Student: The target is 7,8-dihydroneopterin aldolase from Bacteroidota, a folate biosynthesis enzyme.

Its sequence, possibly a single domain, is: MDQIALEGMEFFAFHGYYDEEQRIGNKYGVDLFIRTDLLAAGASDKLDNTVNYEVLYRLIAEEMRAPARLLEHVAHRVLDRVMAELPHVQQVKISVSKFNPPLGGICHRARVTLKRKR

The starting minibinder, 67 residues long, is: MSRKLREYLNRRADDLVDRAARGEQVNLEADYEDVYREMVAEGERPTFSQFHRAVSASLVRRRRERQ

A model of the two together, with the target as the first chain:
Amino acid sequence: MDQIALEGMEFFAFHGYYDEEQRIGNKYGVDLFIRTDLLAAGASDKLDNTVNYEVLYRLIAEEMRAPARLLEHVAHRVLDRVMAELPHVQQVKISVSKFNPPLGGICHRARVTLKRKR
Amino acid sequence: MSRKLREYLNRRADDLVDRAARGEQVNLEADYEDVYREMVAEGERPTFSQFHRAVSASLVRRRRERQ
Repeated sequence: MDQIALEGMEFFAFHGYYDEEQRIGNKYGVDLFIRTDLLAAGASDKLDNTVNYEVLYRLIAEEMRAPARLLEHVAHRVLDRVMAELPHVQQVKISVSKFNPPLGGICHRARVTLKRKR
Repeated sequence: MSRKLREYLNRRADDLVDRAARGEQVNLEADYEDVYREMVAEGERPTFSQFHRAVSASLVRRRRERQ
């Protein structure tokens, strides 16, 4: 099954478990991978026959703007919307990363990866 | 990083975290812009990553003090 990927997306957003974390904000990374059939798009050169990555990006940006306490929750929200709004998507995988997490030592990022299948 | 810059970044990070803990609306990027402007006048060039790490350390210290 063919794949579309949006990798290396970065957002400044206000997620976090503690209230002060949500008020301060943080940098987050998002990577999204979808599995779908791309034969018709490849043969026709028509946007209507693919999953538009501009739509995927807008969906992700919207969910990143709504604060969540857990990375898993924002990831789950994106997966819900992809599966509900993009019926041609057969599988989706998302990674959400928090940069420089407050752990008491140097850690470049904390990351969760969630998957969904139709 | 110089001692002067490190101490300044820690002080500004603590101030930011204290304001957030009081419920004030704050912004990490906006505070960094002020930090950079002030320190450039002193001949220093702090990076966003340096300030961000100071803020993360401040959050951990605050969390540990509340335990």

What is the site like?

Tutor: It includes a target helix bearing E20, E21, R23 and I24, the strand residues F12, N26 and K27, and a loop from N100 to G104. Binder L16, A20, V26, L28, V55 and L59 gather around target I24, while the binder's third helix follows the loop. All structures and binding effects here are computational predictions, not experimental measurements.

Student: The first round tries A21->E. What happens?

Tutor: Computed binding stays about level. In the binder's first helix, alanine only grazes target E20 and R23. Glutamate rests against E20, but their like charges may cancel any benefit. The starting sequence remains the working design.

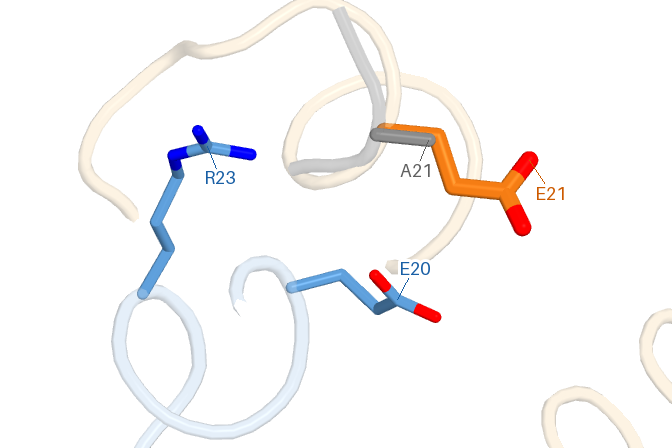
A21->E near target E20 and R23, with the old side chain gray, the new one orange and target residues blue. Each close-up shows one of several predicted models, with close polar atoms joined by dashes; the description keeps to bonds found in a majority of the models.

Student: What about E24->Q with R53->K?

Tutor: The prediction hardly moves, so neither is kept. Binder loop position 24 skims target R23 either way, and lysine in the third helix lies against target N100 much as arginine does.

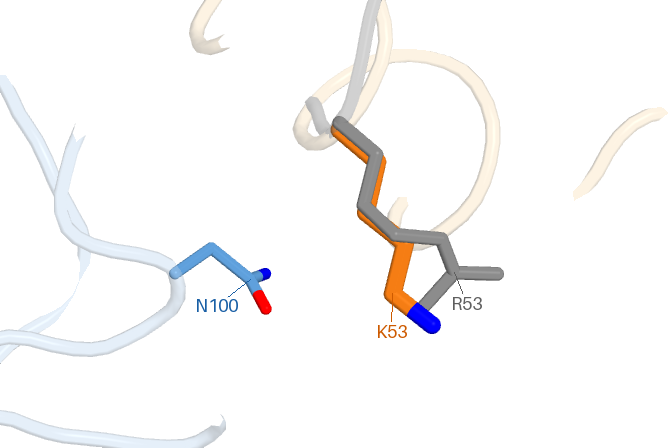
R53->K beside target N100.

Student: And V26->F with V60->R?

Tutor: That pair is predicted to bind worse. Binder V26, in the loop, touches target I24, and V60, in the third helix, meets target P102, L103 and G104. Larger side chains may not fit, but the variant cannot be placed reliably, and neither edit can be singled out.

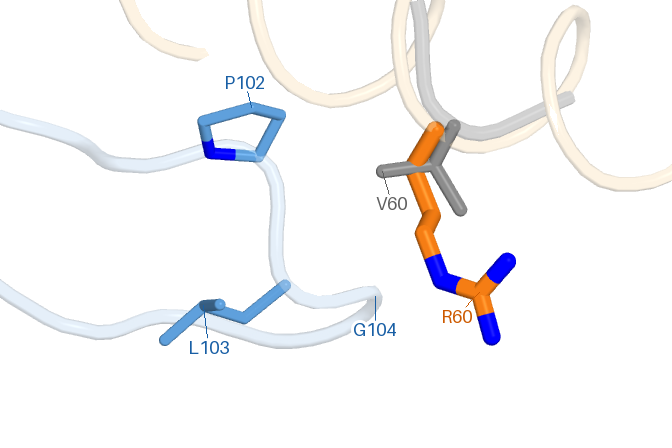
V60->R with target P102, L103 and G104.

Student: How does A21->L with S49->D fare?

Tutor: Computed binding goes up sharply, and both edits enter the working design. Leucine settles against target E20, offering more surface than alanine without glutamate's charge. In the third helix, aspartate hydrogen-bonds to target N100, which serine scarcely reaches. Binder R63 also gains a salt bridge to target E21. The benefit could come from either edit or both.

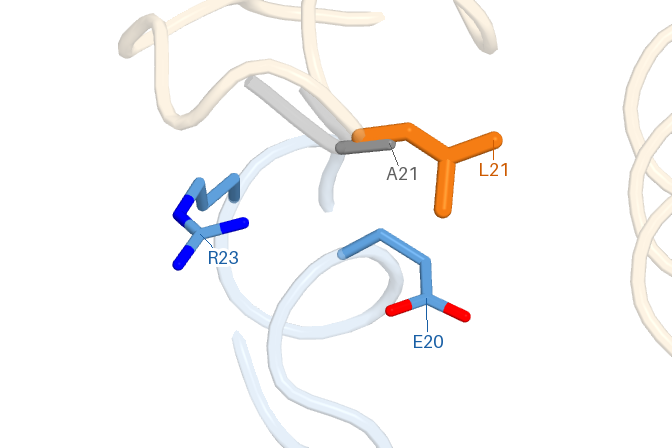
A21->L beside target E20 and R23.

Student: What if L28->F comes with the reversal D49->S?

Tutor: It comes out behind in the prediction. Binder L28, in the second helix, touches target F12 and I24 and shares a backbone hydrogen bond with I24. Phenylalanine keeps the packing but loses that bond, while serine gives up the bond to target N100. Either loss could matter, and L28 and D49 stay.

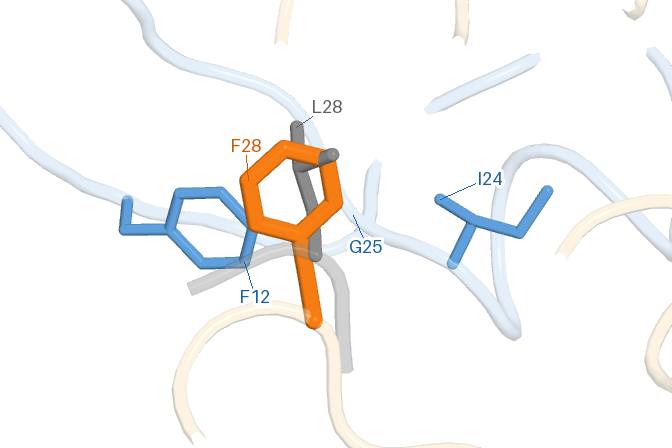
L28->F with target F12, I24 and G25.

Student: What does R63->K do?

Tutor: Computed binding goes down. From the third helix, arginine lies against target Y18 and P102, pairs with target E21 and hydrogen-bonds to the P102 backbone. Lysine retains only the Y18 contact, suggesting that positive charge alone cannot replace arginine's broad, flat tip.

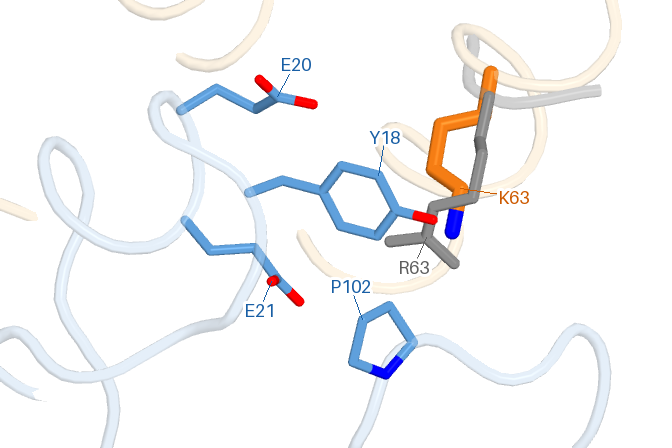
R63->K among target Y18, E20, E21 and P102.

Student: And A20->R?

Tutor: It is predicted to bind far worse. This first-helix alanine nestles against target E20 and I24, with its backbone hydrogen-bonded to target R23. The variant has no dependable bound arrangement, but a likely explanation is that arginine is too long for such a close approach.

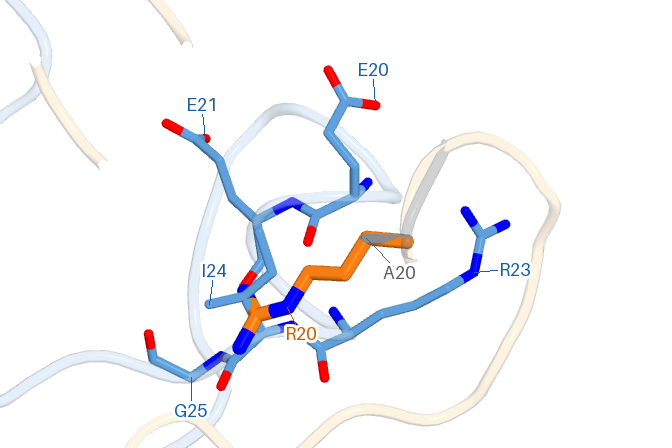
A20->R laid onto the earlier design's pose, with target E20, E21, R23, I24 and G25.

Student: How about Q25->N?

Tutor: Computed binding is essentially unchanged. The shorter side chain loses the binder loop's hydrogen bond to the backbone of target R23, while binder V26 picks up contact with R23. The bond seems dispensable or compensated, and the edit is set aside.

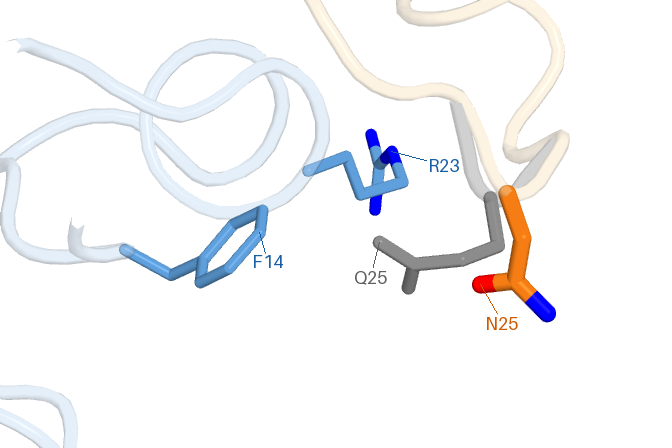
Q25->N near target F14 and R23.

Student: What comes of S56->N?

Tutor: The design falls behind in the prediction. At this third-helix position, both side chains hydrogen-bond to the backbone of target N100 and touch P102. However, binder H52 loses its packing with target F99, as does binder R53 with N100. The extra bulk may unsettle these neighbors.

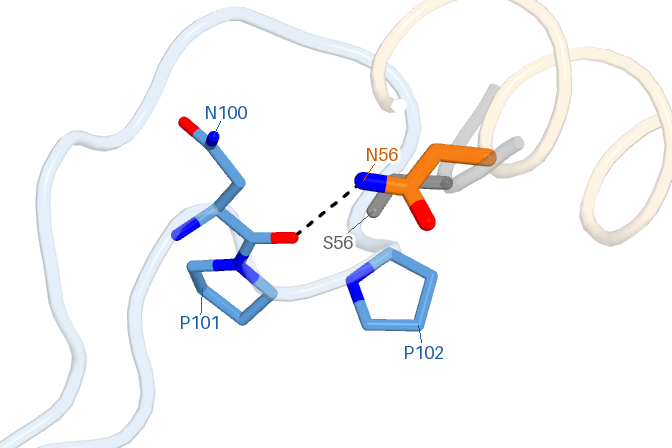
S56->N beside target N100, P101 and P102.

Student: And R53->Y?

Tutor: Computed binding goes down. Arginine both rests against target N100 and hydrogen-bonds to it, whereas tyrosine only brushes target N100 and I106. Binder D49 also loses its bond to N100, and binder V55 its contact with target I24. Perhaps the rigid ring fits poorly beside the loop.

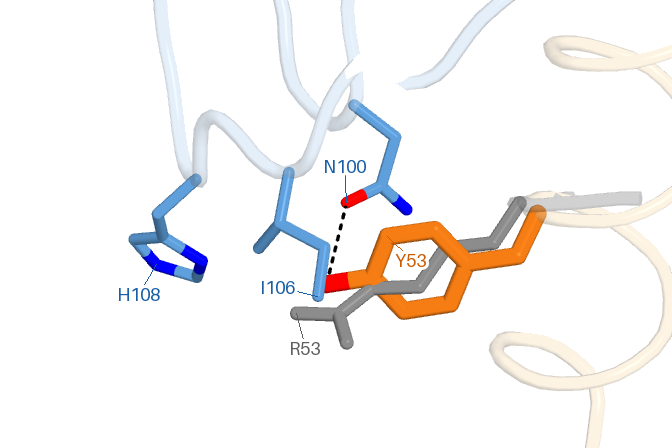
R53->Y with target N100, I106 and H108.

Student: This round combines E29->P and V60->A. What is the result?

Tutor: It is roughly a tie in the prediction, and neither is adopted. Proline in the second helix touches target F12, as glutamate does. Alanine still meets target P102 but no longer L103 or G104. Hydrogen bonds from binder L28, R53 and R63 disappear, possibly offset by new packing of binder L16 on target I24 and binder F48 on target F12.

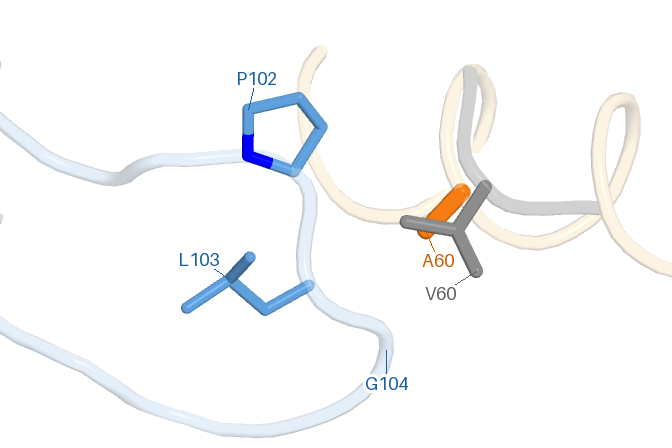
V60->A near target P102, L103 and G104.

Student: What about E29->F alone?

Tutor: It is predicted to bind worse. Both residues touch target F12, so the ring finds no new partner. Binder R53 loses its hydrogen bond to target N100, but that also happens in the previous tie, so the contacts leave this drop unexplained.

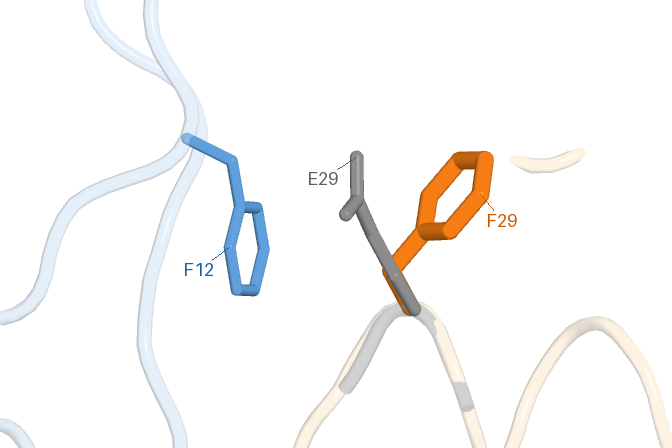
E29->F beside target F12.

Student: How does R53->I do?

Tutor: Computed binding holds about steady, and R53 stays. Isoleucine cannot make arginine's hydrogen bond, but it sits against target N100 and I106. Together with lysine and tyrosine, this suggests that staying in contact with N100 matters more here than charge.

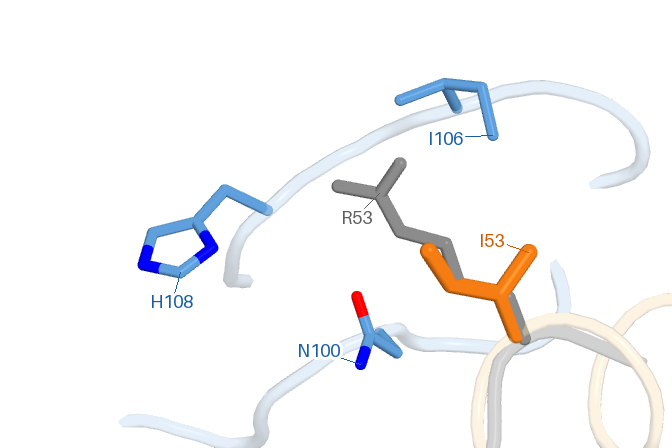
R53->I with target N100, I106 and H108.

Student: And F48->L?

Tutor: The prediction shows little difference, so it is not kept. In the working design, this third-helix ring only grazes target K27, and leucine finds no lasting partner. Despite some new contacts elsewhere, the position looks peripheral.

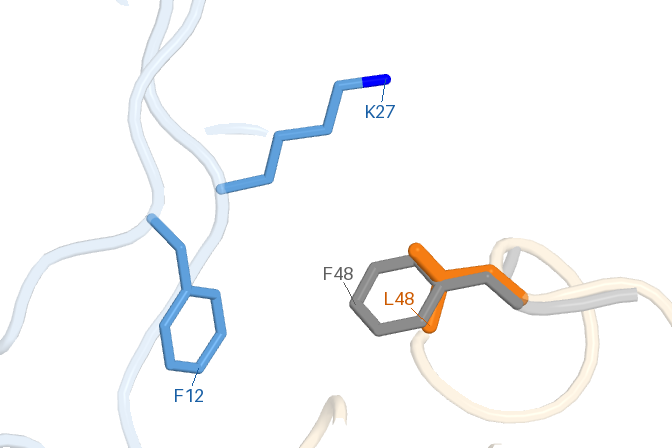
F48->L near target F12 and K27.

Student: What happens with E29->R and S56->R?

Tutor: Computed binding goes down steeply. Binder R29 nearly loses touch with target F12. Binder R56 keeps the bond to the target N100 backbone and gains a salt bridge to target E21, but approaches the positive target K98. Binder L59, V60 and R63 lose contacts with target P102 or L103. Crowding at position 56 would fit the asparagine result, though the effects of the two edits cannot be separated.

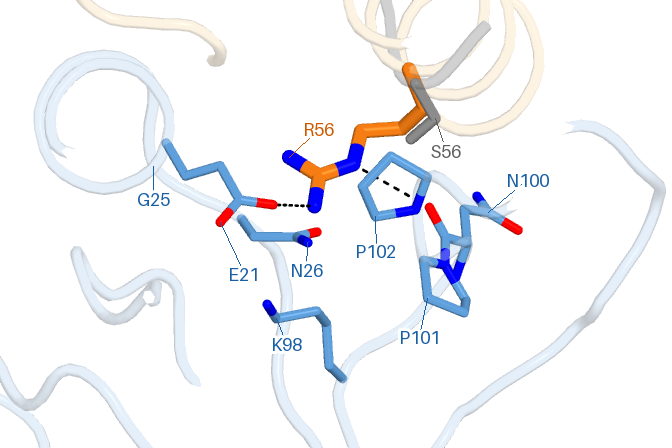
S56->R among target E21, K98, N100 and P102.

Student: And G23->Q?

Tutor: It is predicted to bind about as well, and glycine stays. Glutamine in the binder loop turns a glancing contact with target R23 into fuller packing, which apparently adds little.

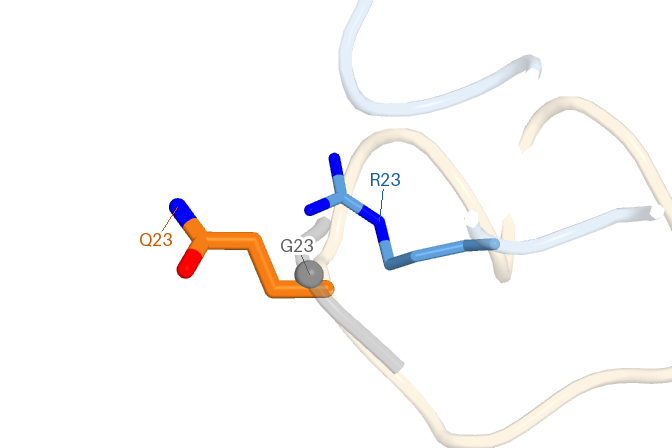
G23->Q beside target R23.

Student: How about Q25->R with F48->I?

Tutor: Together they come out behind in the prediction. Neither new side chain holds a contact, and glutamine's bond to the target R23 backbone is gone. Similar losses are tolerated with Q25->N and F48->L, so the likelier cause is indirect: binder D49 and R53 both lose hydrogen bonds to target N100.

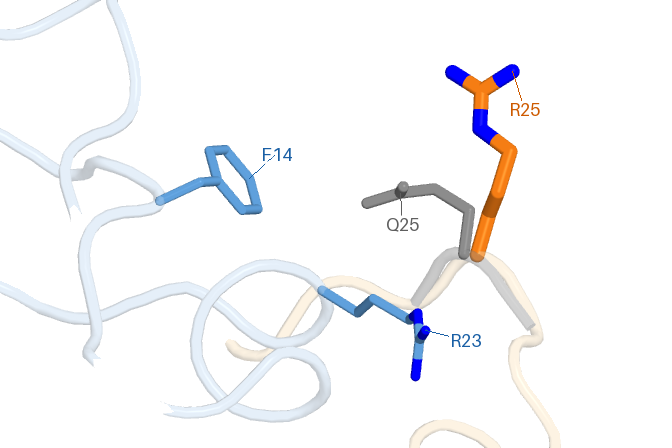
Q25->R near target F14 and R23.

Student: What do R63->Q and R66->Y do together?

Tutor: The variant is predicted to bind worse. Glutamine hydrogen-bonds to target E20 but abandons arginine's contacts with target Y18, E21 and P102. Near the end of the third helix, tyrosine removes binder R66's salt bridge to target E20 and makes no stable contact. Losing positive charge beside this acidic patch plausibly contributes.

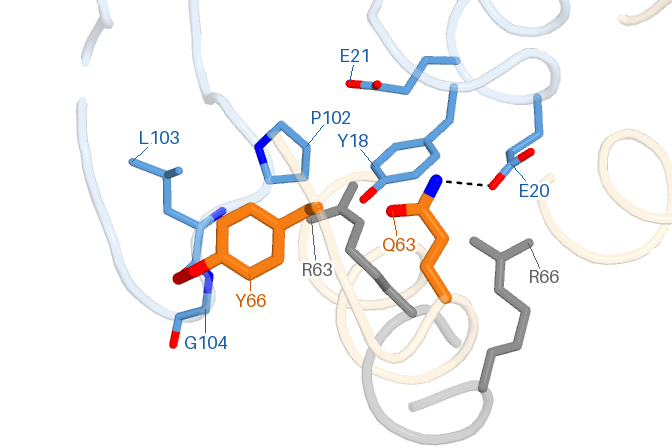
R63->Q and R66->Y with target Y18, E20, E21 and P102.

Student: And H52->N?

Tutor: Computed binding goes up, and the edit joins the working design. This third-helix asparagine keeps histidine's hydrogen bonds to target N26 and N100 while giving up contact with target F99. Binder N27 now meets target F12, and binder L28 reaches target G25. The smaller amide may let the surfaces settle closer together.

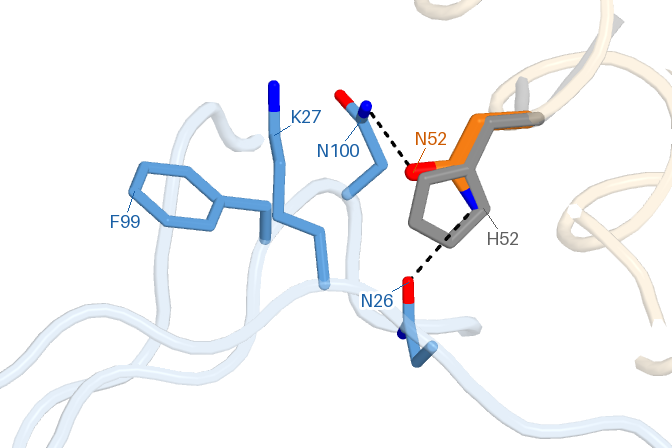
H52->N with target N26, K27, F99 and N100.

Student: Which design is best overall?

Tutor: The one carrying A21->L, S49->D and H52->N. It is predicted to bind far better than the start, with a confidently modelled interface.

Its sequence is: MSRKLREYLNRRADDLVDRALRGEQVNLEADYEDVYREMVAEGERPTFDQFNRAVSASLVRRRRERQ

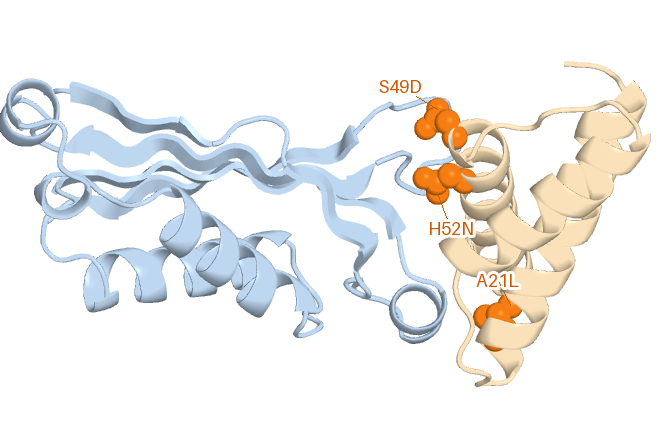
The final complex, with the target pale blue, the binder pale orange and side chains that differ from the start as orange spheres.

Student: So what does this target want from a binder?

Tutor: The predictions favor a nonpolar cluster around target I24, formed by a small residue at binder position 20 together with V26, L28, V55 and L59. Beside it, they favor compact polar side chains facing target N100: binder D49, N52 and S56. Binder L21, against target E20, is favored jointly with D49, and every variant that loses D49's hydrogen bond falls behind.

At binder position 63, arginine is preferred, reaching target Y18 and the P102 backbone, although its salt bridge to target E21 is absent from the final model. Binder R66 pairs with target E20, and binder V60 covers the target loop from P102 to G104. Binder positions 23, 25, 48 and 53 tolerate some substitutions without a predicted gain.

The predictions argue against larger side chains at binder positions 20 and 56, the aromatic rings tried at 29 and 53, and treating lysine as a stand-in for R63.